# Binder edits against a butterfly tRNA synthetase class I domain protein

The target was a tRNA synthetases class I catalytic domain-containing protein from Papilionoidea.

Target sequence: MGTDMTCRTHLKKLHELLIKFEAEPKLICTQINKWFLIGEDLFKELFQLGISVNWKYSDFREETKINEIVPCFTQNYKWIECFISQYPRKRIDLDLTGSAGDICKVRSGIEVLLEGFRNINNELDKDLENLRELGEVEEFDNCLKLWIETGYRPSFKPGDKPSGVHKDHWWWI

Starting minibinder: MTEEEVEELIQQNKEQQQQTKEEFKQYVEAQRRKRESGDLSAEQDKKFEKKIKQLAERFMQQASETRALRKILRELKKQ

A model of the two together, with the target as the first chain:
């Protein structure tokens, strides 16, 4: 299956969210909660993109919209790193039944960024390698593992997971 | 600071993080056991929950310190 209208719709929304996410530093300083919500929506949209191509990333990599999206990722790398490193901390005090679904969607969206956007652009590849090497994703995963292994986050009930979740995304357990 | 000193601090932070994880697990299990046995008042339960959240925050702070040290180590290796 090549690209369809659902995939192109998600790419369009992703681009719009990246533009909002790169909002002026004043937004981060004065409206930090709004910025975290935009970042959450951004990675949820990445999650939906992954679902829309049934995790076959080649189905979206050749879309012309990618040429507009990739520079947004590289220009916003600092803010993406900040979001990934701080998001689990923002979620510590939330109701884990509701927020567990949101953090898992965000984590799946991070995987779409790391794996779905590989080998498109050398500068982006370096940024994605830095996210892996410097530990931002590892520590996100350690927080999820802490909550799951200790029972602090209960397992999802049948029907509480979105349909089409990747089988290897262990955080949906 | 030398590369060796930074590497030792990273290892120390990882050991502390593992200790924090074990303490977190102990408090979560103790809270669960006391809830199941009926031995936990609402006030005591709130104290458990506060401590559990403090340990989660400490775990994440230790992770942030390790990331900062890894960035320093990377810069030292460029020299």
């Amino acid at each position: 299956m090549g690209t369809d209208m659902t995939c192109r719709t998600h790419l369009k929304k992703l681009h719009e969210l990246l533009i909002k996410f790169e909002a002026e530093p004043k937004l981060i300083c004065t409206q930090i909660n709004k910025w975290f919500l935009i970042g959450e929506d951004l990675f949820k949209e990445l999650f939906q993109l992954g679902i829309s191509v049934n995790w076959k990333y080649s189905d979206f990599r050749e879309e012309t919209k990618i040429n507009e999206i990739v520079p947004c990722f590289t220009q916003n790398y600092k803010w993406i790193e900040c979001f990934i490193s701080q998001y689990p901390r923002k979620r510590i005090d939330l109701d884990l039944t509701g927020s567990a679904g949101d953090i898992c969607k965000v984590r799946s969206g991070i995987e779409v960024l790391l794996e779905g956007f590989r080998n498109i652009n050398n500068e982006l590849d370096k940024d994605l390698e830095n996210l892996r090497e410097l530990g931002e994703v590892e520590e996100f995963d350690n927080c999820l593992k802490l909550w799951i292994e200790t029972g602090y986050r209960p397992s999802f009930k049948p029907g509480d997971k979105p349909s089409g979740v990747h089988k290897d995304h262990w955080w949906w357990i | 600071m030398t590369e060796e000193e930074v590497e030792e601090l990273i290892q120390q932070n990882k050991e502390q993080q593992q200790q924090t994880k074990e303490e977190f697990k102990q408090y979560v299990e103790a809270q669960r056991r006391k809830r199941e046995s009926g031995d936990l008042s609402a006030e005591q339960d709130k104290k458990f929950e506060k401590k559990i959240k403090q340990l989660a925050e400490r775990f994440m702070q230790q992770a942030s310190e390790t990331r900062a040290l890894r960035k320093i180590l990377r810069e030292l290796k460029k020299q």

Every structure and outcome below reflects a computed view of the interface, and none was measured in a laboratory.

## Phe59His and Arg67Glu

Against the starting design, the Phe59His and Arg67Glu mutant was predicted to bind far worse. On the binder's second helix, Phe59 had rested against target Asn142, Cys143 and Leu146, and Arg67 against target Gly135 and Glu136. The mutant could not be placed reliably. A more polar ring or a negative charge beside an acidic patch could each have been responsible.

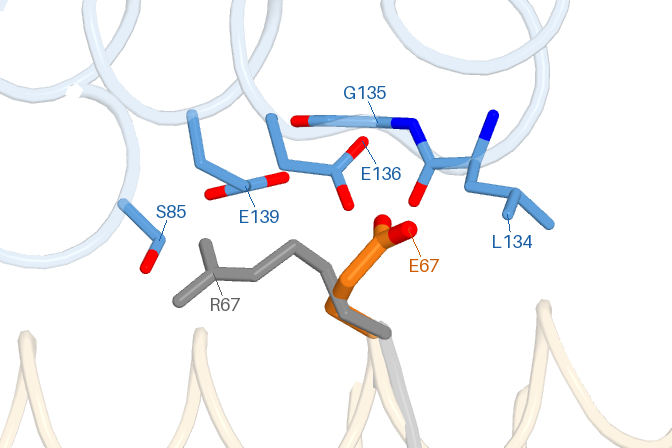
Arg67Glu, laid onto the earlier design's pose, with the old side chain gray, the new one orange and target Gly135, Glu136 and Glu139 blue. Dashes in these pictures mark polar contacts in a single prediction; the discussion ignores those that don't recur across predictions.

## Met60Tyr

Following Met60Tyr, the modelled complex was more stable. Met60, on the second helix, had touched target Pro88, Arg89, Ile92, Cys143 and Trp147. Tyrosine gave up Pro88 and Ile92 but hydrogen-bonded to Trp147, suggesting that a large ring with a polar tip suited this partly polar site. The mutant became the best design so far.

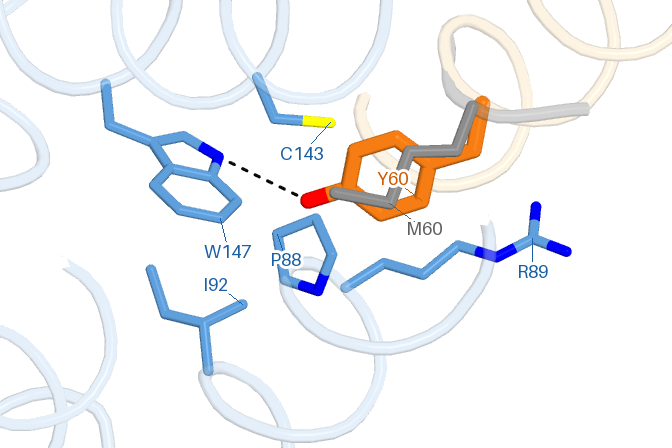
Met60Tyr with target Arg89, Cys143 and Trp147.

## Lys53Arg and Ser64Asp

Lys53Arg with Ser64Asp was a probable large improvement. Position 53 held no lasting contact before or after, whereas Asp64 formed a salt bridge with target Arg89, which serine had not engaged. That charge pairing was the likelier explanation, although it was not tested alone. Both edits were carried forward.

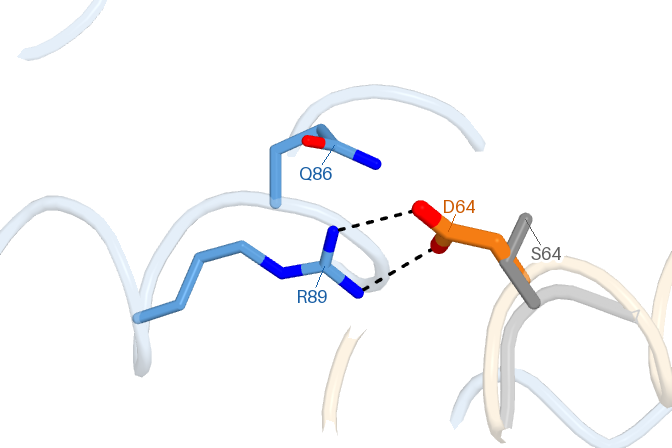
Ser64Asp with target Gln86 and Arg89.

## Tyr60Asp and Arg70His

The Tyr60Asp and Arg70His mutant was expected to bind much more weakly than the best design so far. Asp60 made a backbone hydrogen bond with target Arg89 but lost tyrosine's contact with target Cys143. His70 stayed against target Leu134 and traded a salt bridge to Glu138 for a hydrogen bond to the Glu133 backbone. The new bonds apparently could not replace the ring and the charge.

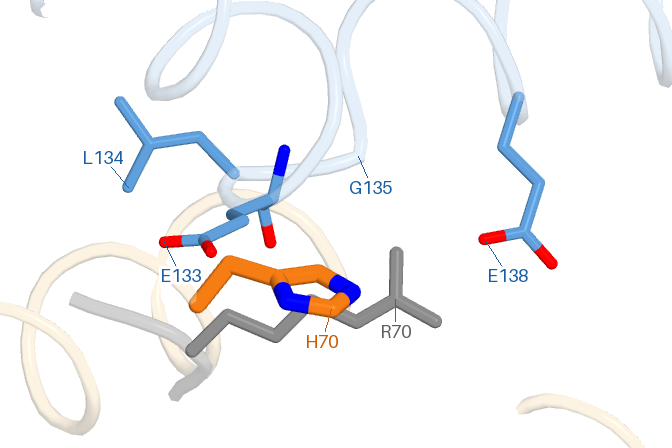
Arg70His with target Glu133, Leu134 and Glu138.

## Phe59Leu and Arg70Trp

With Phe59Leu and Arg70Trp, predicted binding weakened sharply. Leu59 only grazed target Leu146, and Trp70 held neither of arginine's target partners, Leu134 and Glu138. The binder's first helix also lost its polar links from Lys14, Gln17 and Lys21, which suggested a wider loosening.

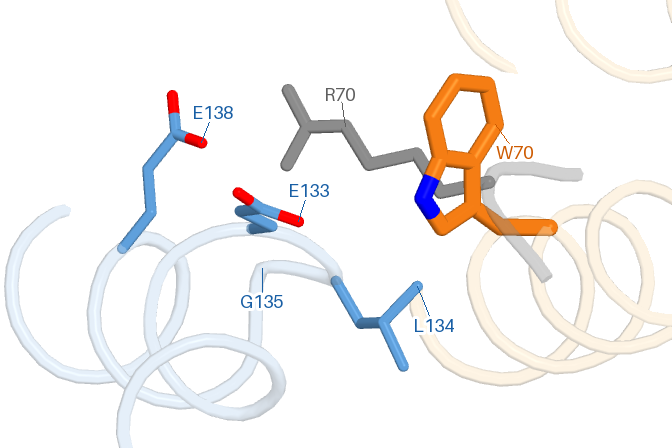
Arg70Trp with target Leu134 and Glu138.

## Ile52Pro and Tyr60Arg

Compared with the best design so far, Ile52Pro with Tyr60Arg was computed to be far worse. No trustworthy pose emerged. Ile52 had leaned on target Tyr152, and proline there may have distorted the second helix. Arg60 would also have brought a positive charge to a site bordered by target Arg89.

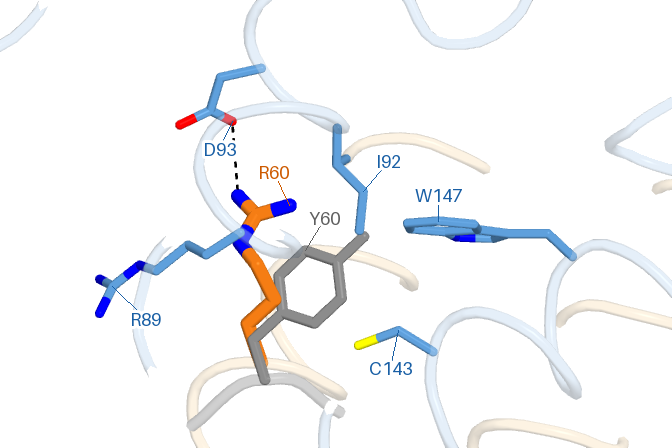
Tyr60Arg with target Arg89, Cys143 and Trp147.

## Phe24Tyr

After Phe24Tyr, the complex was predicted to be less stable. Both rings, on the first helix, lay against target Leu146, Thr150 and Tyr152, so the contacts did not explain the loss. The added hydroxyl may have been costly to accommodate in this largely nonpolar spot.

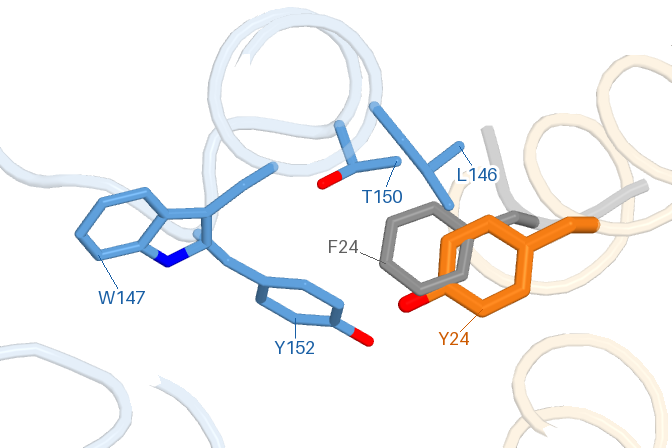
Phe24Tyr with target Leu146, Thr150 and Tyr152.

## Phe59Tyr

Phe59Tyr was a probable severe impairment. Tyrosine kept the contact with target Asn142 but left Leu146, and binder Arg70 came away from target Leu134. The hydroxyl seemed to keep the ring from settling on the hydrophobic surface that phenylalanine had covered.

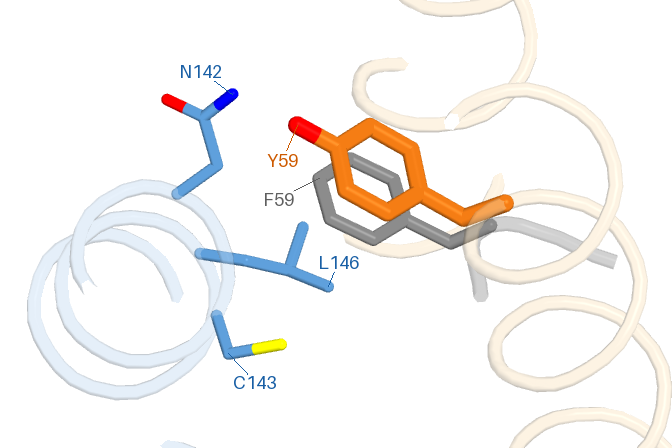
Phe59Tyr with target Asn142, Cys143 and Leu146.

## Ala63Val

The Ala63Val mutant bound less well in the prediction. Valine touched target Glu139 as alanine had. Binder Gln17 lost its hydrogen bond to that glutamate, however, while binder Arg70 gained a salt bridge to it and Arg67 left target Gly135. The branched side chain probably crowded a close approach between the helices.

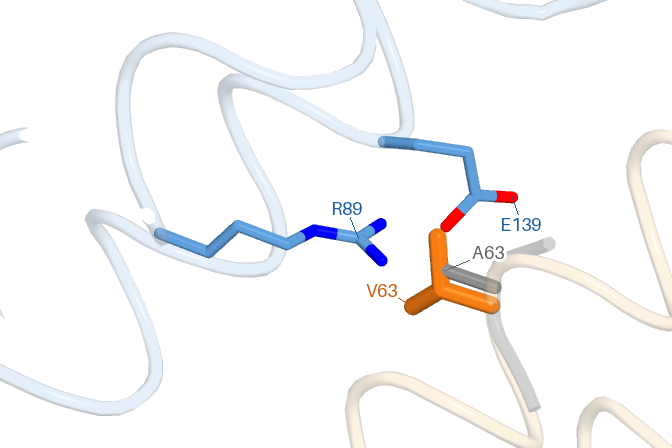
Ala63Val with target Arg89 and Glu139.

## Gln17Glu and Tyr60His

With Gln17Glu and Tyr60His, modelled binding fell steeply. Gln17 had hydrogen-bonded to target Glu139, whereas Glu17, presumably repelled, kept no regular contact. His60, like Asp60 earlier, made a backbone hydrogen bond with target Arg89 but no longer reached Cys143. Either edit could have caused the drop.

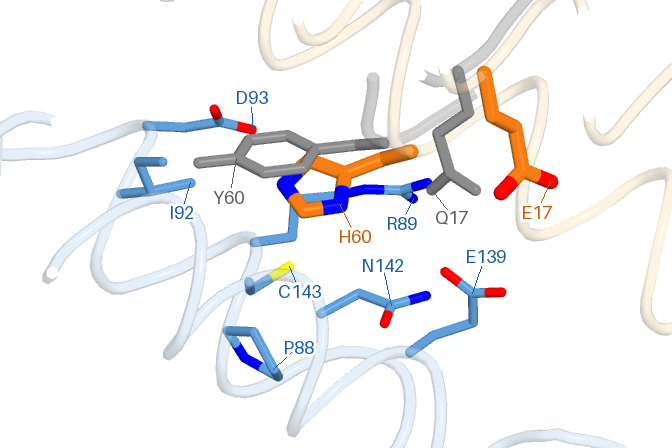
Gln17Glu and Tyr60His with target Arg89, Glu139 and Cys143.

## Phe59Leu

Against the best design so far, Phe59Leu alone was predicted to be worse. Leucine lost target Asn142 and scarcely met Leu146. Binder Lys25 gained a salt bridge to target Glu149, but Lys14 and Gln17 lost their polar links and Tyr60 left target Cys143. Hydrophobicity apparently did not suffice without the ring's shape. The larger loss with Phe59Leu and Arg70Trp together implied that Trp70 had carried its own cost.

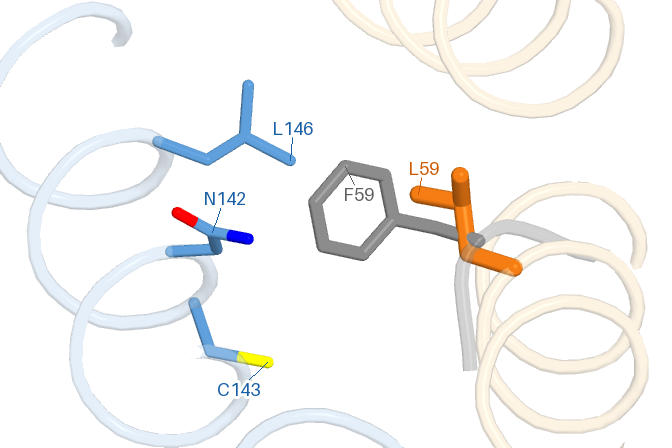
Phe59Leu with target Asn142 and Leu146.

## Lys25Glu and Arg67Gln

Following Lys25Glu and Arg67Gln, the computed complex was far less stable. Glu25 still touched target Thr150 but sat near the like charge of Glu149. Gln67 escaped arginine's proximity to target Arg89 and hydrogen-bonded to the Leu134 backbone, yet offered no positive charge to Glu136 and Glu139. Both edits made the binder more negative against an acidic surface, a plausible shared cause.

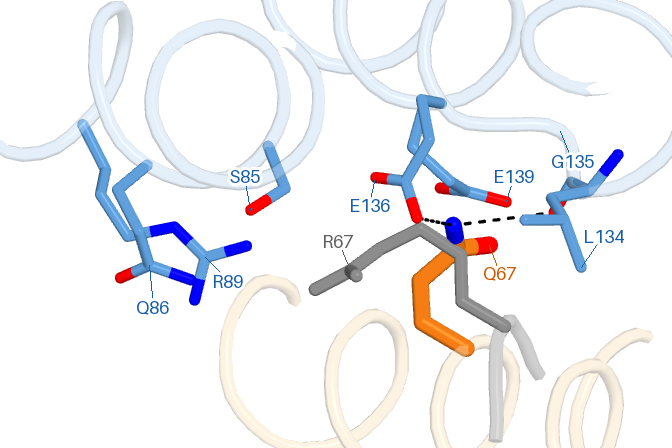
Arg67Gln with target Leu134, Glu136 and Glu139.

## Arg70Pro

Arg70Pro was a probable major setback. Proline retained neither the packing against target Leu134 nor the salt bridge to Glu138, and binder Lys14, Gln17 and Phe59 lost contacts too. Removal of the charge and disruption of the helix may both have contributed.

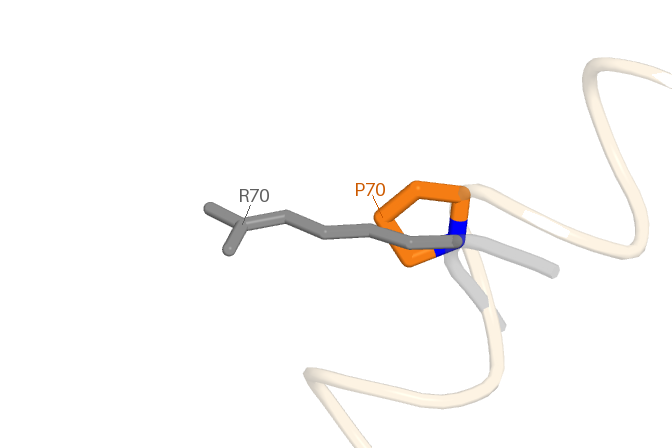
Arg70Pro, with the old binder laid onto the new pose and no target residue near enough to be drawn.

## Phe24Val and Lys71Arg

The Phe24Val and Lys71Arg mutant was expected to bind better. Val24 kept target Leu146 and Thr150 while releasing Tyr152, and binder Ile52 and Ala56 came against target Trp147, perhaps because the smaller side chain made room. Arg71 preserved lysine's contacts with target Glu81 and Leu134 and added a salt bridge to Glu136. Neither edit could be credited alone, and the pair became part of the best design so far.

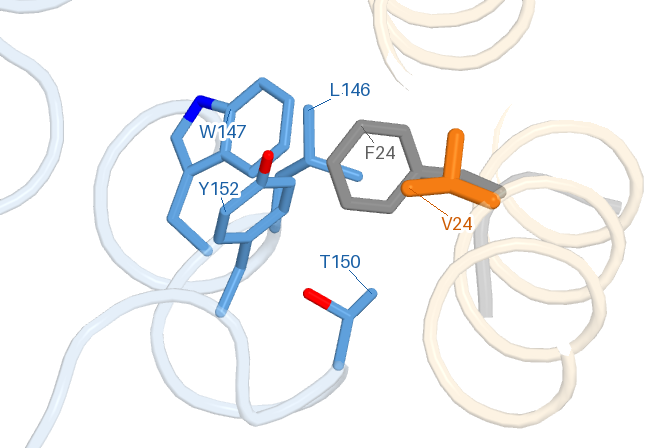
Phe24Val with target Leu146, Trp147, Thr150 and Tyr152.

## Asn13Ser and Ala56Glu

With Asn13Ser and Ala56Glu, predicted binding improved. Position 13 stayed out of steady contact. Ala56 had simply rested on target Trp147, whereas Glu56 hydrogen-bonded to it, lay against Tyr152 and formed a salt bridge with Arg153. These contacts probably outweighed the loss of the links from binder Ile52 and Tyr60 to Trp147, although Ser13 was not tested separately. Both edits were kept.

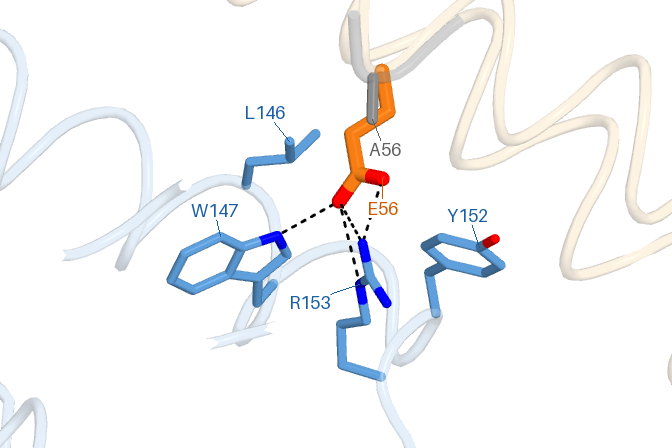
Ala56Glu with target Trp147, Tyr152 and Arg153.

## Ile52Gln and Arg70Glu

Relative to the best design so far, Ile52Gln with Arg70Glu was modelled as far worse. Its placement on the target was uncertain. Gln52 replaced a nonpolar partner of target Tyr152, and Glu70 reversed the charge that had paired with target Glu138, so both were plausible liabilities.

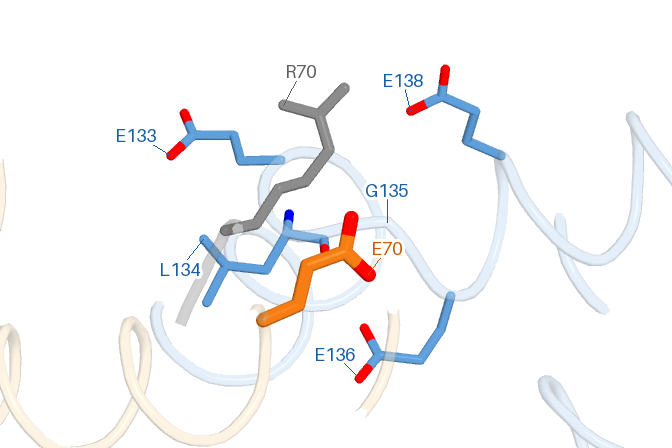
Arg70Glu with target Glu133, Leu134 and Glu138.

## Lys21Ala and Asp64Phe

After Lys21Ala and Asp64Phe, the predicted complex was much less stable. Ala21 only brushed target Leu146 and lost the salt bridge to Glu149, which binder Lys25 took over. Phe64 gave up the salt bridge to target Arg89 and found no replacement. Losing these charged side chains probably explained the drop, though their shares were unresolved.

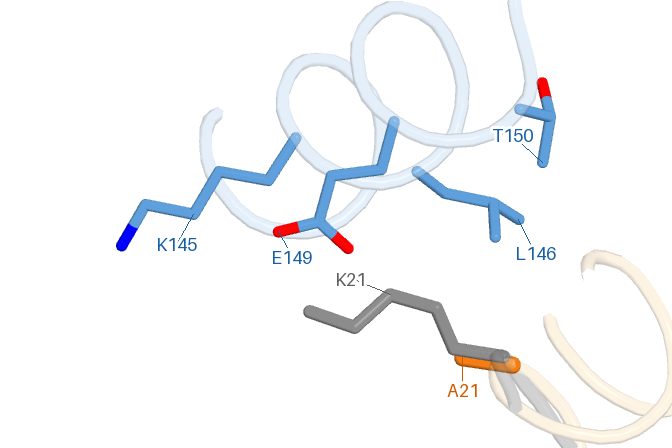
Lys21Ala with target Leu146 and Glu149.

## Arg53Lys and Glu56Gln

Arg53Lys with Glu56Gln was a probable impairment. Arg53 had by then formed a salt bridge with target Asp93, despite lying near target Arg153, and lysine hardly reached Asp93. Gln56 stayed against target Tyr152 but lost the bonds to Trp147 and Arg153. Binder Tyr60 regained its hydrogen bond to Trp147, apparently too little to offset the lost charge pairs.

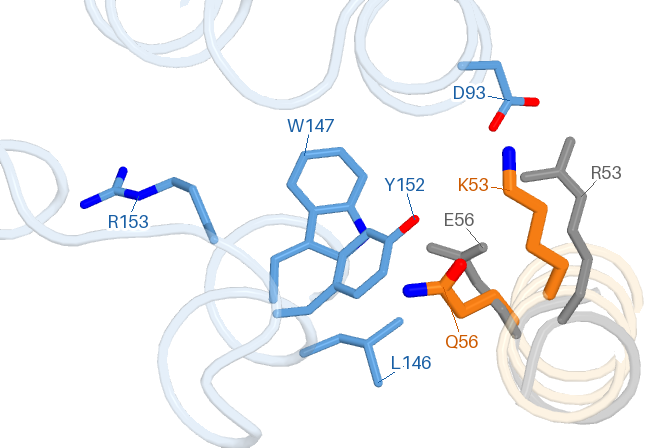
Arg53Lys and Glu56Gln with target Asp93, Trp147, Tyr152 and Arg153.

## The final design

The best design overall carried Asn13Ser, Phe24Val, Lys53Arg, Ala56Glu, Met60Tyr, Ser64Asp and Lys71Arg. It was predicted to bind far better than the start, with a confidently modelled interface.

Final sequence: MTEEEVEELIQQSKEQQQQTKEEVKQYVEAQRRKRESGDLSAEQDKKFEKKIRQLEERFYQQADETRALRRILRELKKQ

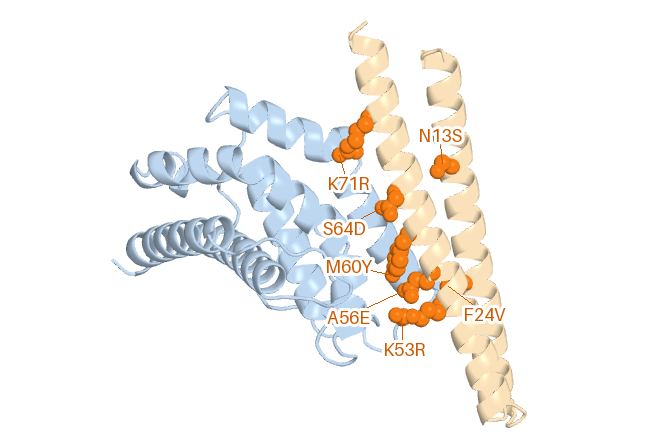
The whole final complex, with the target pale blue, the binder pale orange and the side chains that differ from the start as orange spheres.

## What this target wants from a binder

At the centre of the interface, the predictions favored phenylalanine at binder position 59 against target Asn142 and Leu146, tyrosine at 60 against target Arg89 and Cys143, and alanine at 63 beside target Glu139. Single edits supported each of these choices. Nonpolar Val24, Val28 and Ile52 covered the target's Leu146, Thr150 and Tyr152 patch.

Around that centre, the predictions favored complementary charges, although most of this evidence came from paired edits. Binder Arg67, Arg70, Arg71 and Arg74 faced the target's Glu81 and its acidic stretch from Glu133 to Glu139. Binder Lys14 and Lys21 paired with target Glu138 and Glu149, and neutral Gln17 bonded to target Glu139 and Asn142. Binder Glu56 and Asp64 met target Arg153 and Arg89, while binder Arg53 reached target Asp93.

The predictions argued against tyrosine at binder positions 24 and 59, leucine at 59, valine at 63 and proline within the second helix. Mutants that replaced Tyr60, removed established salt bridges or turned acidic side chains toward the target's glutamates were also predicted to bind more weakly.